# Mutating a nanobody against a cyclophilin-like protein

The target was a cyclophilin-like domain-containing protein from Ructibacterium gallinarum, possibly just one domain of it. Its site combined a hydrophobic, tyrosine-rich strand surface with serine-rich loops.

Target sequence: MKETNDSDNIVKITVNGHTFTAVLYDNDTAKAFKAMLPMTITMNELNRNEKYYYFDSSFPTDSTRPGTMKEGDLMLYGSSCLVLFYETFQSSYNYTKIGYIDDTAGLKNALGSGNVTVTYE

Starting nanobody: QVQLQESGGGLVQPGGSLRLSCAASGSVSSIFETGWYRQAPGKQREQVATINKAGSTNYADSVKGRFTISRDNAKNTVYLQMNSLKPEDTAVYYCNAISVDGDIGFQESWGQGTQVTVSS

Predicted structure:
């Protein structure tokens, strides 16, 4: 059961009845994230830019400074904080890459302005 | 805001031990990860150890088995116990805290640094 293909790196994100497809990067962090799925979590609103969620466990990290965060980016802040961005903006913070949503149409509206329940599977 | 104050650095012989302390003040309830970093002359700053809010830890390979990060929540203080010190551990050690505040966003706070020198 050790085959590389596109479905192994795909995560379905469901929020408020809408579905989005995220593509995972090929790294240890993304693998650890995928191993926790499926999961349904309530993500917290931050700055009208992003939703975040603290895990109790820590992930492998390889933090870099992207400079520009893009709508649909899925990142790890620190070693335990999952972040889903829904705006494109400049940031000075370091993140470890997990994945990205390729088609972000409707993502901001589906996520809404507050805390939100999101299923990753 | 979070303010960090390191202490406990100094001069020690190879094989010796030191315990660094990082006292946090201010918006301490917003901290979700605290860690120790170090920077030797002419080198980039590197992660040494981190501890998250749930108590999960990470260590750099170069310090595993020798260094232990721990936390005293009552004192808002994170410690780095450094045993079996080597000359290559000589560096300025910095405490770092990562926090989030709904009004301000993600924040990183750094201490001033404390010198650790391991010399025979």
């Amino acid at each position: 059961m050790k085959e590389t293909n596109d479905s192994d790196n795909i995560v379905k994100i469901t929020v408020n009845g809408h579905t989005f497809t995220a593509v995972l990067y090929d790294n240890d962090t993304a693998k650890a994230f995928k191993a926790m799925l499926p999961m349904t979590i309530t993500m917290n609103e931050l700055n009208r830019n992003e939703k975040y969620y603290y895990f109790d466990s820590s992930f492998p990290t390889d933090s870099t400074r992207p400079g520009t965060m893009k709508e649909g980016d899925l990142m790890l802040y620190g070693s335990s904080c999952l972040v889903l961005f829904y705006e494109t903006f400049q940031s000075s913070y370091n993140y470890t890459k997990i994945g990205y949503i390729d088609d972000t149409a409707g993502l901001k509206n589906a996520l809404g302005s507050g805390n939100v329940t999101v299923t990753y599977e | 805001q979070v303010q960090l104050q390191e202490s406990g650095g100094g001069l020690v012989q190879p094989g010796g031990s030191l315990r660094l302390s990082c006292a946090a003040s201010g918006s301490v309830s917003s901290i979700f990860e605290t860690g120790w970093y170090r920077q030797a002359p002419g080198k980039q700053r590197e992660q040494v150890a981190t501890i998250n809010k749930a108590g999960s830890t990470n260590y750099a390979d170069s310090v595993k088995g020798r260094f232990t990060i721990s936390r005293d929540n009552a004192k808002n203080t994170v410690y780095l116990q450094m045993n079996s010190l080597k000359p290559e551990d000589t560096a300025v050690y910095y405490c770092n805290a990562i926090s989030v505040d709904g009004d301000i966003g993600f924040q990183e706070s750094w201490g001033q640094g404390t010198q650790v020198t391991v010399s025979s």

All binding outcomes here came from evaluating predicted structures, with nothing measured. Numbering is sequential along each chain and follows no antibody scheme.

## Leucine in place of Phe32 and Phe106

Under these mutations, predicted affinity fell. In CDR1, Leu32 kept target Tyr54 but lost Tyr77 and Cys81. In CDR3, Leu106 gave up packing against target Tyr52, Cys81, Val83 and Tyr93. Leucine probably covered this surface less well than a ring, though neither mutation was tested alone.

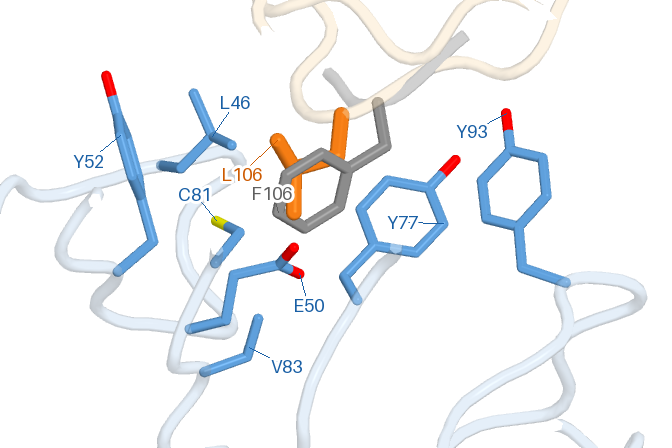
Leucine (orange) in place of binder Phe106 (gray), with target residues including Leu46, Tyr77 and Tyr93 in blue. Throughout, dashed lines are the polar contacts of just the one model drawn; a bond that most other predictions lack is treated as absent in the text.

## Asparagine in place of Phe32, glutamine in place of Asn52

The prediction for this pair was affinity-reducing. The variant could not be placed reliably, so its contacts were unknown. It removed an aromatic ring and lengthened the CDR2 amide that had hydrogen-bonded to target Ser58, Ser80 and the Asp56 backbone.

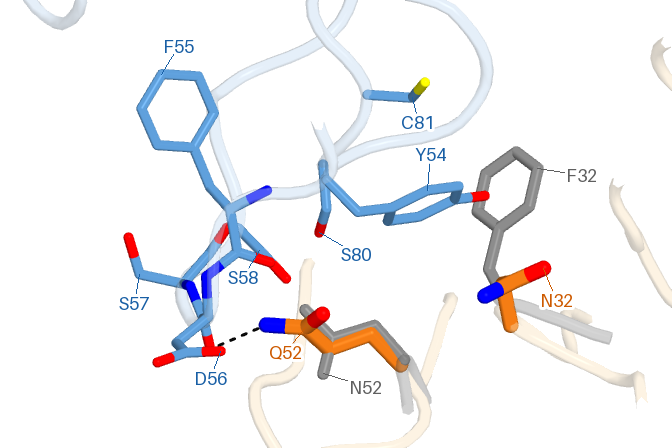
Asparagine and glutamine in place of binder Phe32 and Asn52, near target Tyr54, Asp56 and Ser80.

## Valine in place of Ile104, glycine in place of Phe106

This variant was predicted to bind far worse, and its pose was uncertain. Binder Ile104 had only grazed target Asn47, so the likelier cause was stripping away the ring that lay among target Leu46, Tyr52, Tyr77 and Tyr93.

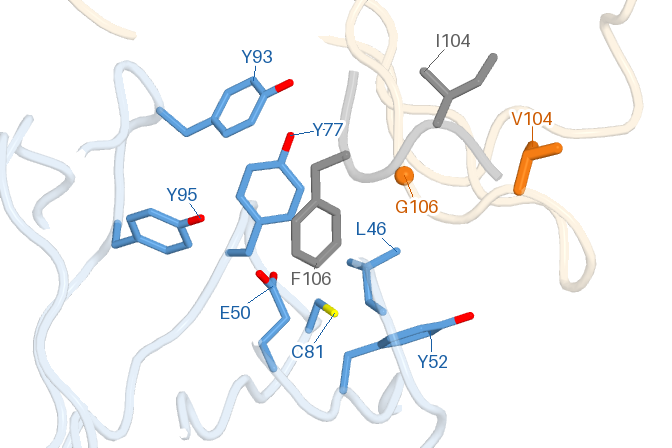
Valine and glycine in place of binder Ile104 and Phe106, with target Leu46, Tyr77 and Tyr93.

## Threonine in place of Glu33, aspartate in place of Ser56

With these mutations, computed affinity dropped sharply, and no dependable pose emerged. In CDR1, Glu33 had hydrogen-bonded to target Ser79, which threonine may have been too short to reach. In CDR2, Ser56 had bonded to target Ser58, and aspartate there risked repulsion from target Asp56.

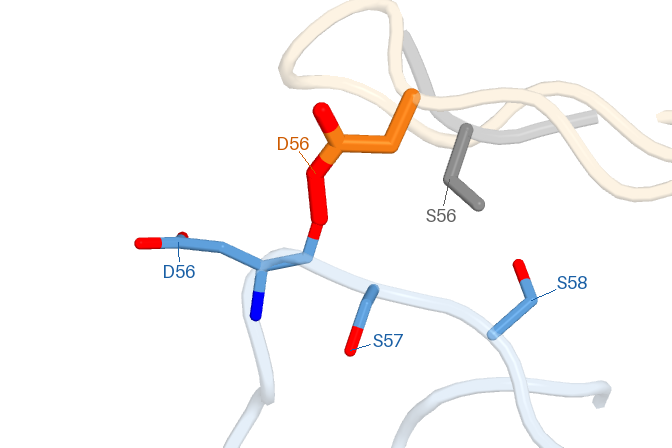
Aspartate in place of binder Ser56, beside target Asp56, Ser57 and Ser58.

## Tyrosine in place of Glu33, isoleucine in place of Ser56

This pair was modelled as strongly affinity-reducing, with its placement unresolved. Both mutations put bulky groups where polar side chains had bonded to target serines, plausibly crowding those loops.

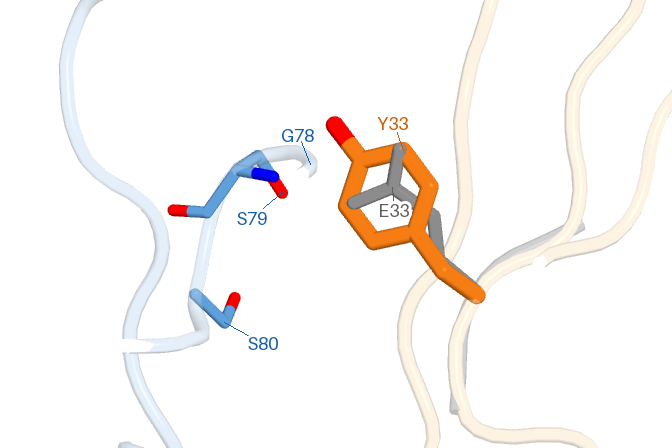
Tyrosine in place of binder Glu33, overlaid on the earlier pose beside target Gly78, Ser79 and Ser80.

## Glycine, alanine, methionine and tyrosine in place of Ser56, Asn58, Ile98 and Phe106

This variant was predicted to bind far better and became the best design so far. In CDR3, Tyr106 kept a ring against target Leu46, Tyr77 and Tyr93. It traded target Tyr52, Cys81 and Val83 for Tyr95 and a hydrogen bond to Glu50, a natural partner for a hydroxyl. Binder Met98 retained target Tyr77 and also reached Gly78.

In CDR2, Gly56 bonded to target Ser58 through its backbone, while Ala58 stayed peripheral. Binder Glu33 and Thr50 gained hydrogen bonds to target Ser80 and Ser79, respectively. The richer polar network may have helped, but no single mutation could be credited.

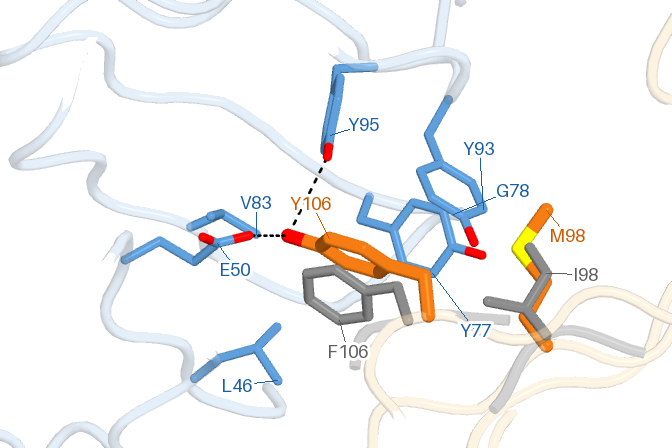
Tyrosine and methionine in place of binder Phe106 and Ile98, with target Glu50, Tyr77, Gly78 and Tyr95.

## Isoleucine in place of Asp101, valine in place of Gln107

Under these CDR3 mutations, predicted affinity rose, and both were carried forward. Before and after, position 101 only brushed target Leu46, and position 107 target Tyr77. Both became hydrophobic, but the contacts did not explain the gain.

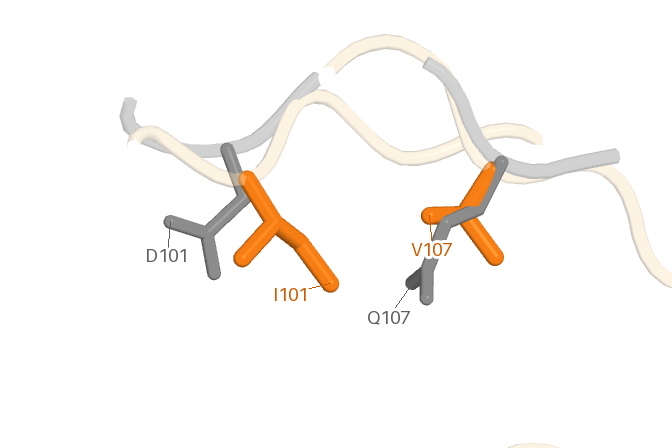
Isoleucine and valine in place of binder Asp101 and Gln107, with no target residue close enough to draw.

## Tyrosine, methionine, glutamate and valine in place of Glu33, Thr57, Asp103 and Tyr106

The computed effect was strongly affinity-reducing, with no trustworthy pose. Binder Thr57 and Asp103 had made little or no contact. More probably, the damage came from losing the Glu33 bonds to target Ser79 and Ser80, the Tyr106 ring and its bond to target Glu50, or both.

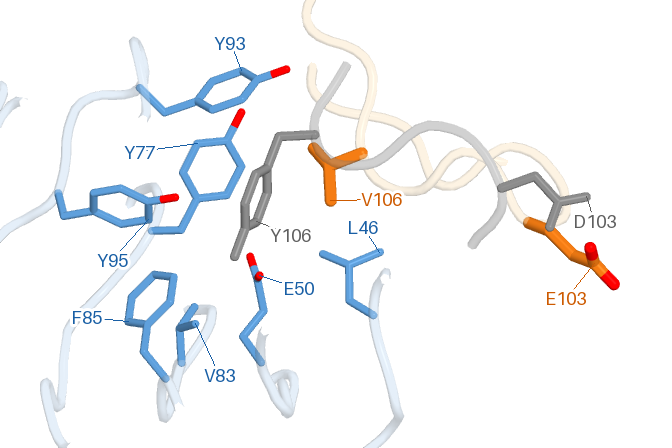
Valine and glutamate in place of binder Tyr106 and Asp103, overlaid on the earlier pose with target Glu50, Tyr77 and Tyr93.

## Lysine in place of Phe32, isoleucine in place of Met98

This variant bound far worse in the prediction. Binder Lys32 kept target Tyr54 but lost Tyr77 and Cys81, and Ile98 lost target Gly78. Binder Val100 also came away from target Leu46. A charged, flexible chain was presumably a poor substitute for a ring on this hydrophobic patch.

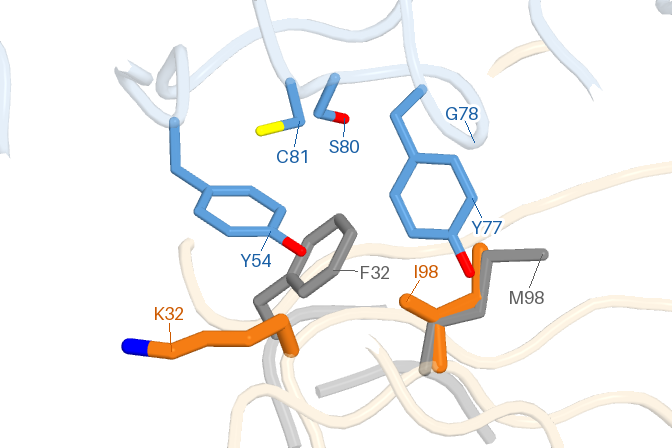
Lysine and isoleucine in place of binder Phe32 and Met98, near target Tyr54, Tyr77, Gly78 and Cys81.

## Alanine in place of Gly56, histidine in place of Tyr106

With this pair, modelled affinity fell steeply. Binder His106 still hydrogen-bonded to target Glu50 and picked up Tyr52, but no longer lay against Tyr93 or Tyr95. Binder Ala56 added contact with target Ser57, while nearby binder Asn52 lost target Ser80. Either the smaller ring or a disturbed CDR2 could have been responsible.

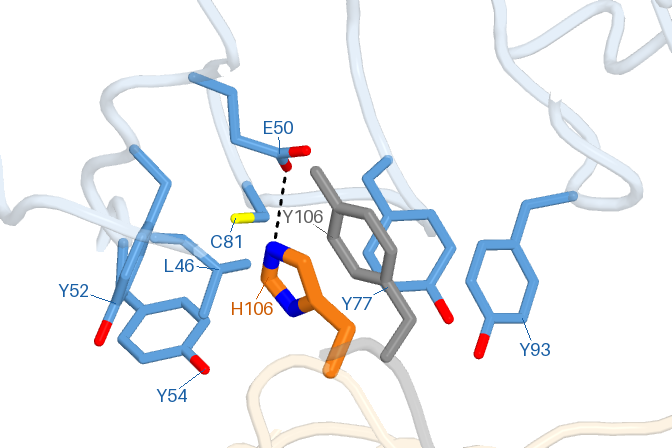
Histidine in place of binder Tyr106, among target Leu46, Glu50, Tyr52 and Tyr77.

## Valine in place of Phe32, serine in place of Asp103

These mutations were predicted to be strongly affinity-reducing, and the binding geometry was uncertain. Binder Asp103 had lacked a steady partner, which pointed to position 32. Valine, although hydrophobic, was probably too small to span target Tyr54, Tyr77 and Cys81.

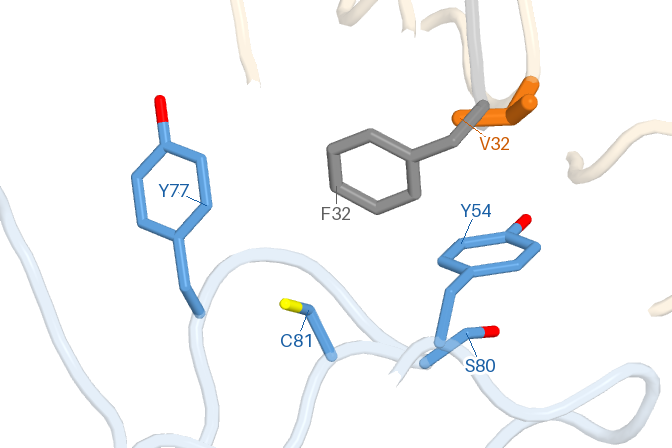
Valine in place of binder Phe32, near target Tyr54, Tyr77 and Cys81.

## Leucine in place of Met98, threonine in place of Asp103

This variant was expected to bind about as well as the best design so far and was not kept. Binder Leu98 held target Tyr77 but lost Gly78, position 103 still had no steady contact, and binder Val100 gained a backbone hydrogen bond to target Tyr54. The Gly78 contact thus seemed dispensable or replaceable.

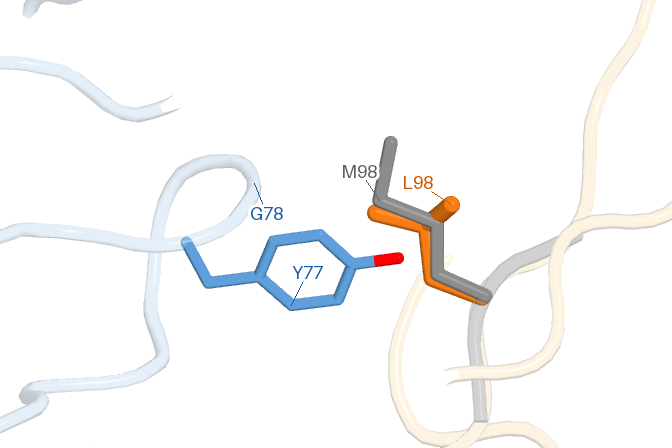
Leucine in place of binder Met98, beside target Tyr77 and Gly78.

## Threonine, leucine, aspartate and alanine in place of Phe32, Ala54, Gly56 and Gly105

Under these mutations, predicted affinity dropped a long way, leaving no reliable pose. Binder Gly105 had only skimmed the target. Likelier causes were the lost ring at 32, extra bulk where binder Ala54 had met target Asp56, and a new negative charge near that same aspartate.

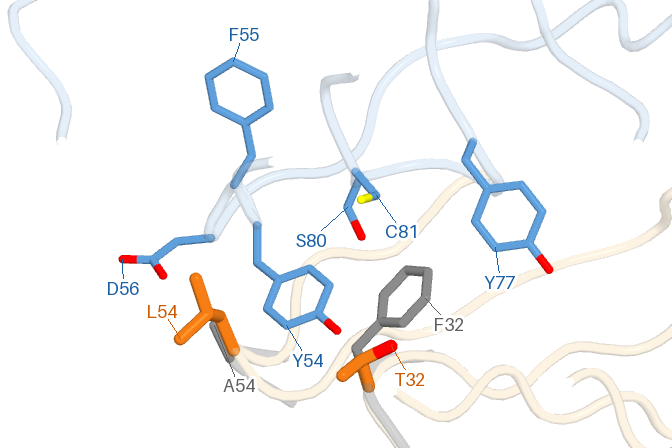
Threonine and leucine in place of binder Phe32 and Ala54, overlaid on the earlier pose with target Tyr54, Asp56 and Tyr77.

## Glutamate in place of Thr57, isoleucine in place of Val100

This pair was computed to be affinity-enhancing and was carried forward. In CDR3, Ile100 met the same target residues as valine had: Leu46, Tyr52 and Tyr54. In CDR2, position 57 stayed at the fringe of target Ser58. Isoleucine's extra carbon may have filled the hydrophobic patch better, but the unchanged contacts left the cause open.

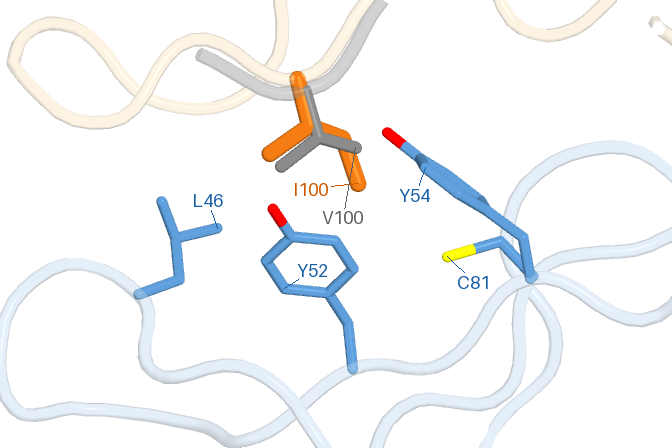
Isoleucine in place of binder Val100, with target Leu46, Tyr52 and Tyr54.

## Serine in place of Asn52, proline in place of Gly56

This variant was predicted to bind far worse. Binder Asn52 had hydrogen-bonded to target Ser58, Ser80 and the backbones of Phe55 and Asp56, and the shorter serine made none of those bonds. Binder Pro56 kept the backbone bond to target Ser58 and added packing against Asp56 and Ser57, apparently without making up the loss.

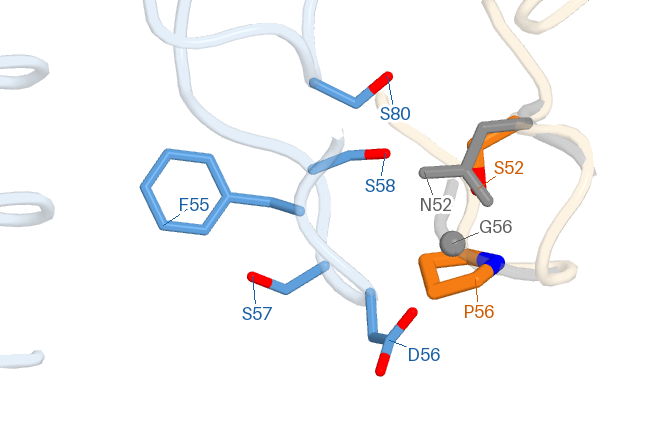
Serine and proline in place of binder Asn52 and Gly56, near target Phe55, Asp56, Ser58 and Ser80.

## The final design and what the target wanted

The best design overall came from adding Glu57 and Ile100 to the previously retained Gly56, Ala58, Met98, Ile101, Tyr106 and Val107. It was predicted to bind far better than the starting nanobody, with a confidently modelled interface.

Final sequence: QVQLQESGGGLVQPGGSLRLSCAASGSVSSIFETGWYRQAPGKQREQVATINKAGGEAYADSVKGRFTISRDNAKNTVYLQMNSLKPEDTAVYYCNAMSIIGDIGYVESWGQGTQVTVSS

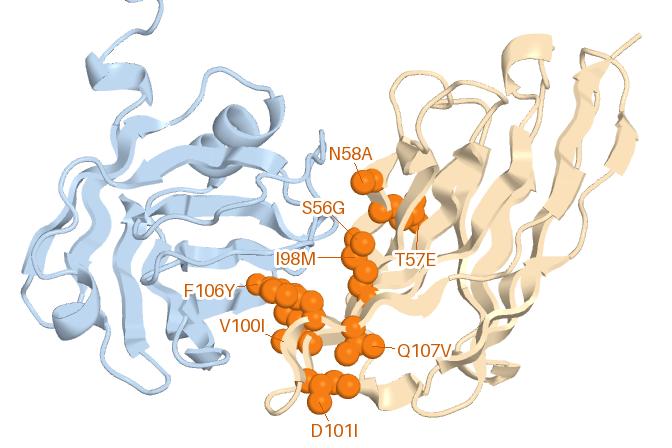
The final complex, with the target pale blue, the binder pale orange and side chains that differ from the start as orange spheres.

On the hydrophobic surface, the predictions favored large aromatic rings on the binder: phenylalanine at 32, and tyrosine at 106, where it could also bond to target Glu50. Methionine or leucine suited position 98, and isoleucine suited 100. Along the serine-rich loops, they favored binder Glu33 and Asn52 as hydrogen-bonding partners, with small Ala54 and Gly56 alongside.

Because the mutations always came in groups, individual preferences remained inferences. With that caveat, the predictions argued against shrinking or removing the rings at 32 and 106, replacing Glu33 or Asn52, and bringing bulk or negative charge up to target Asp56.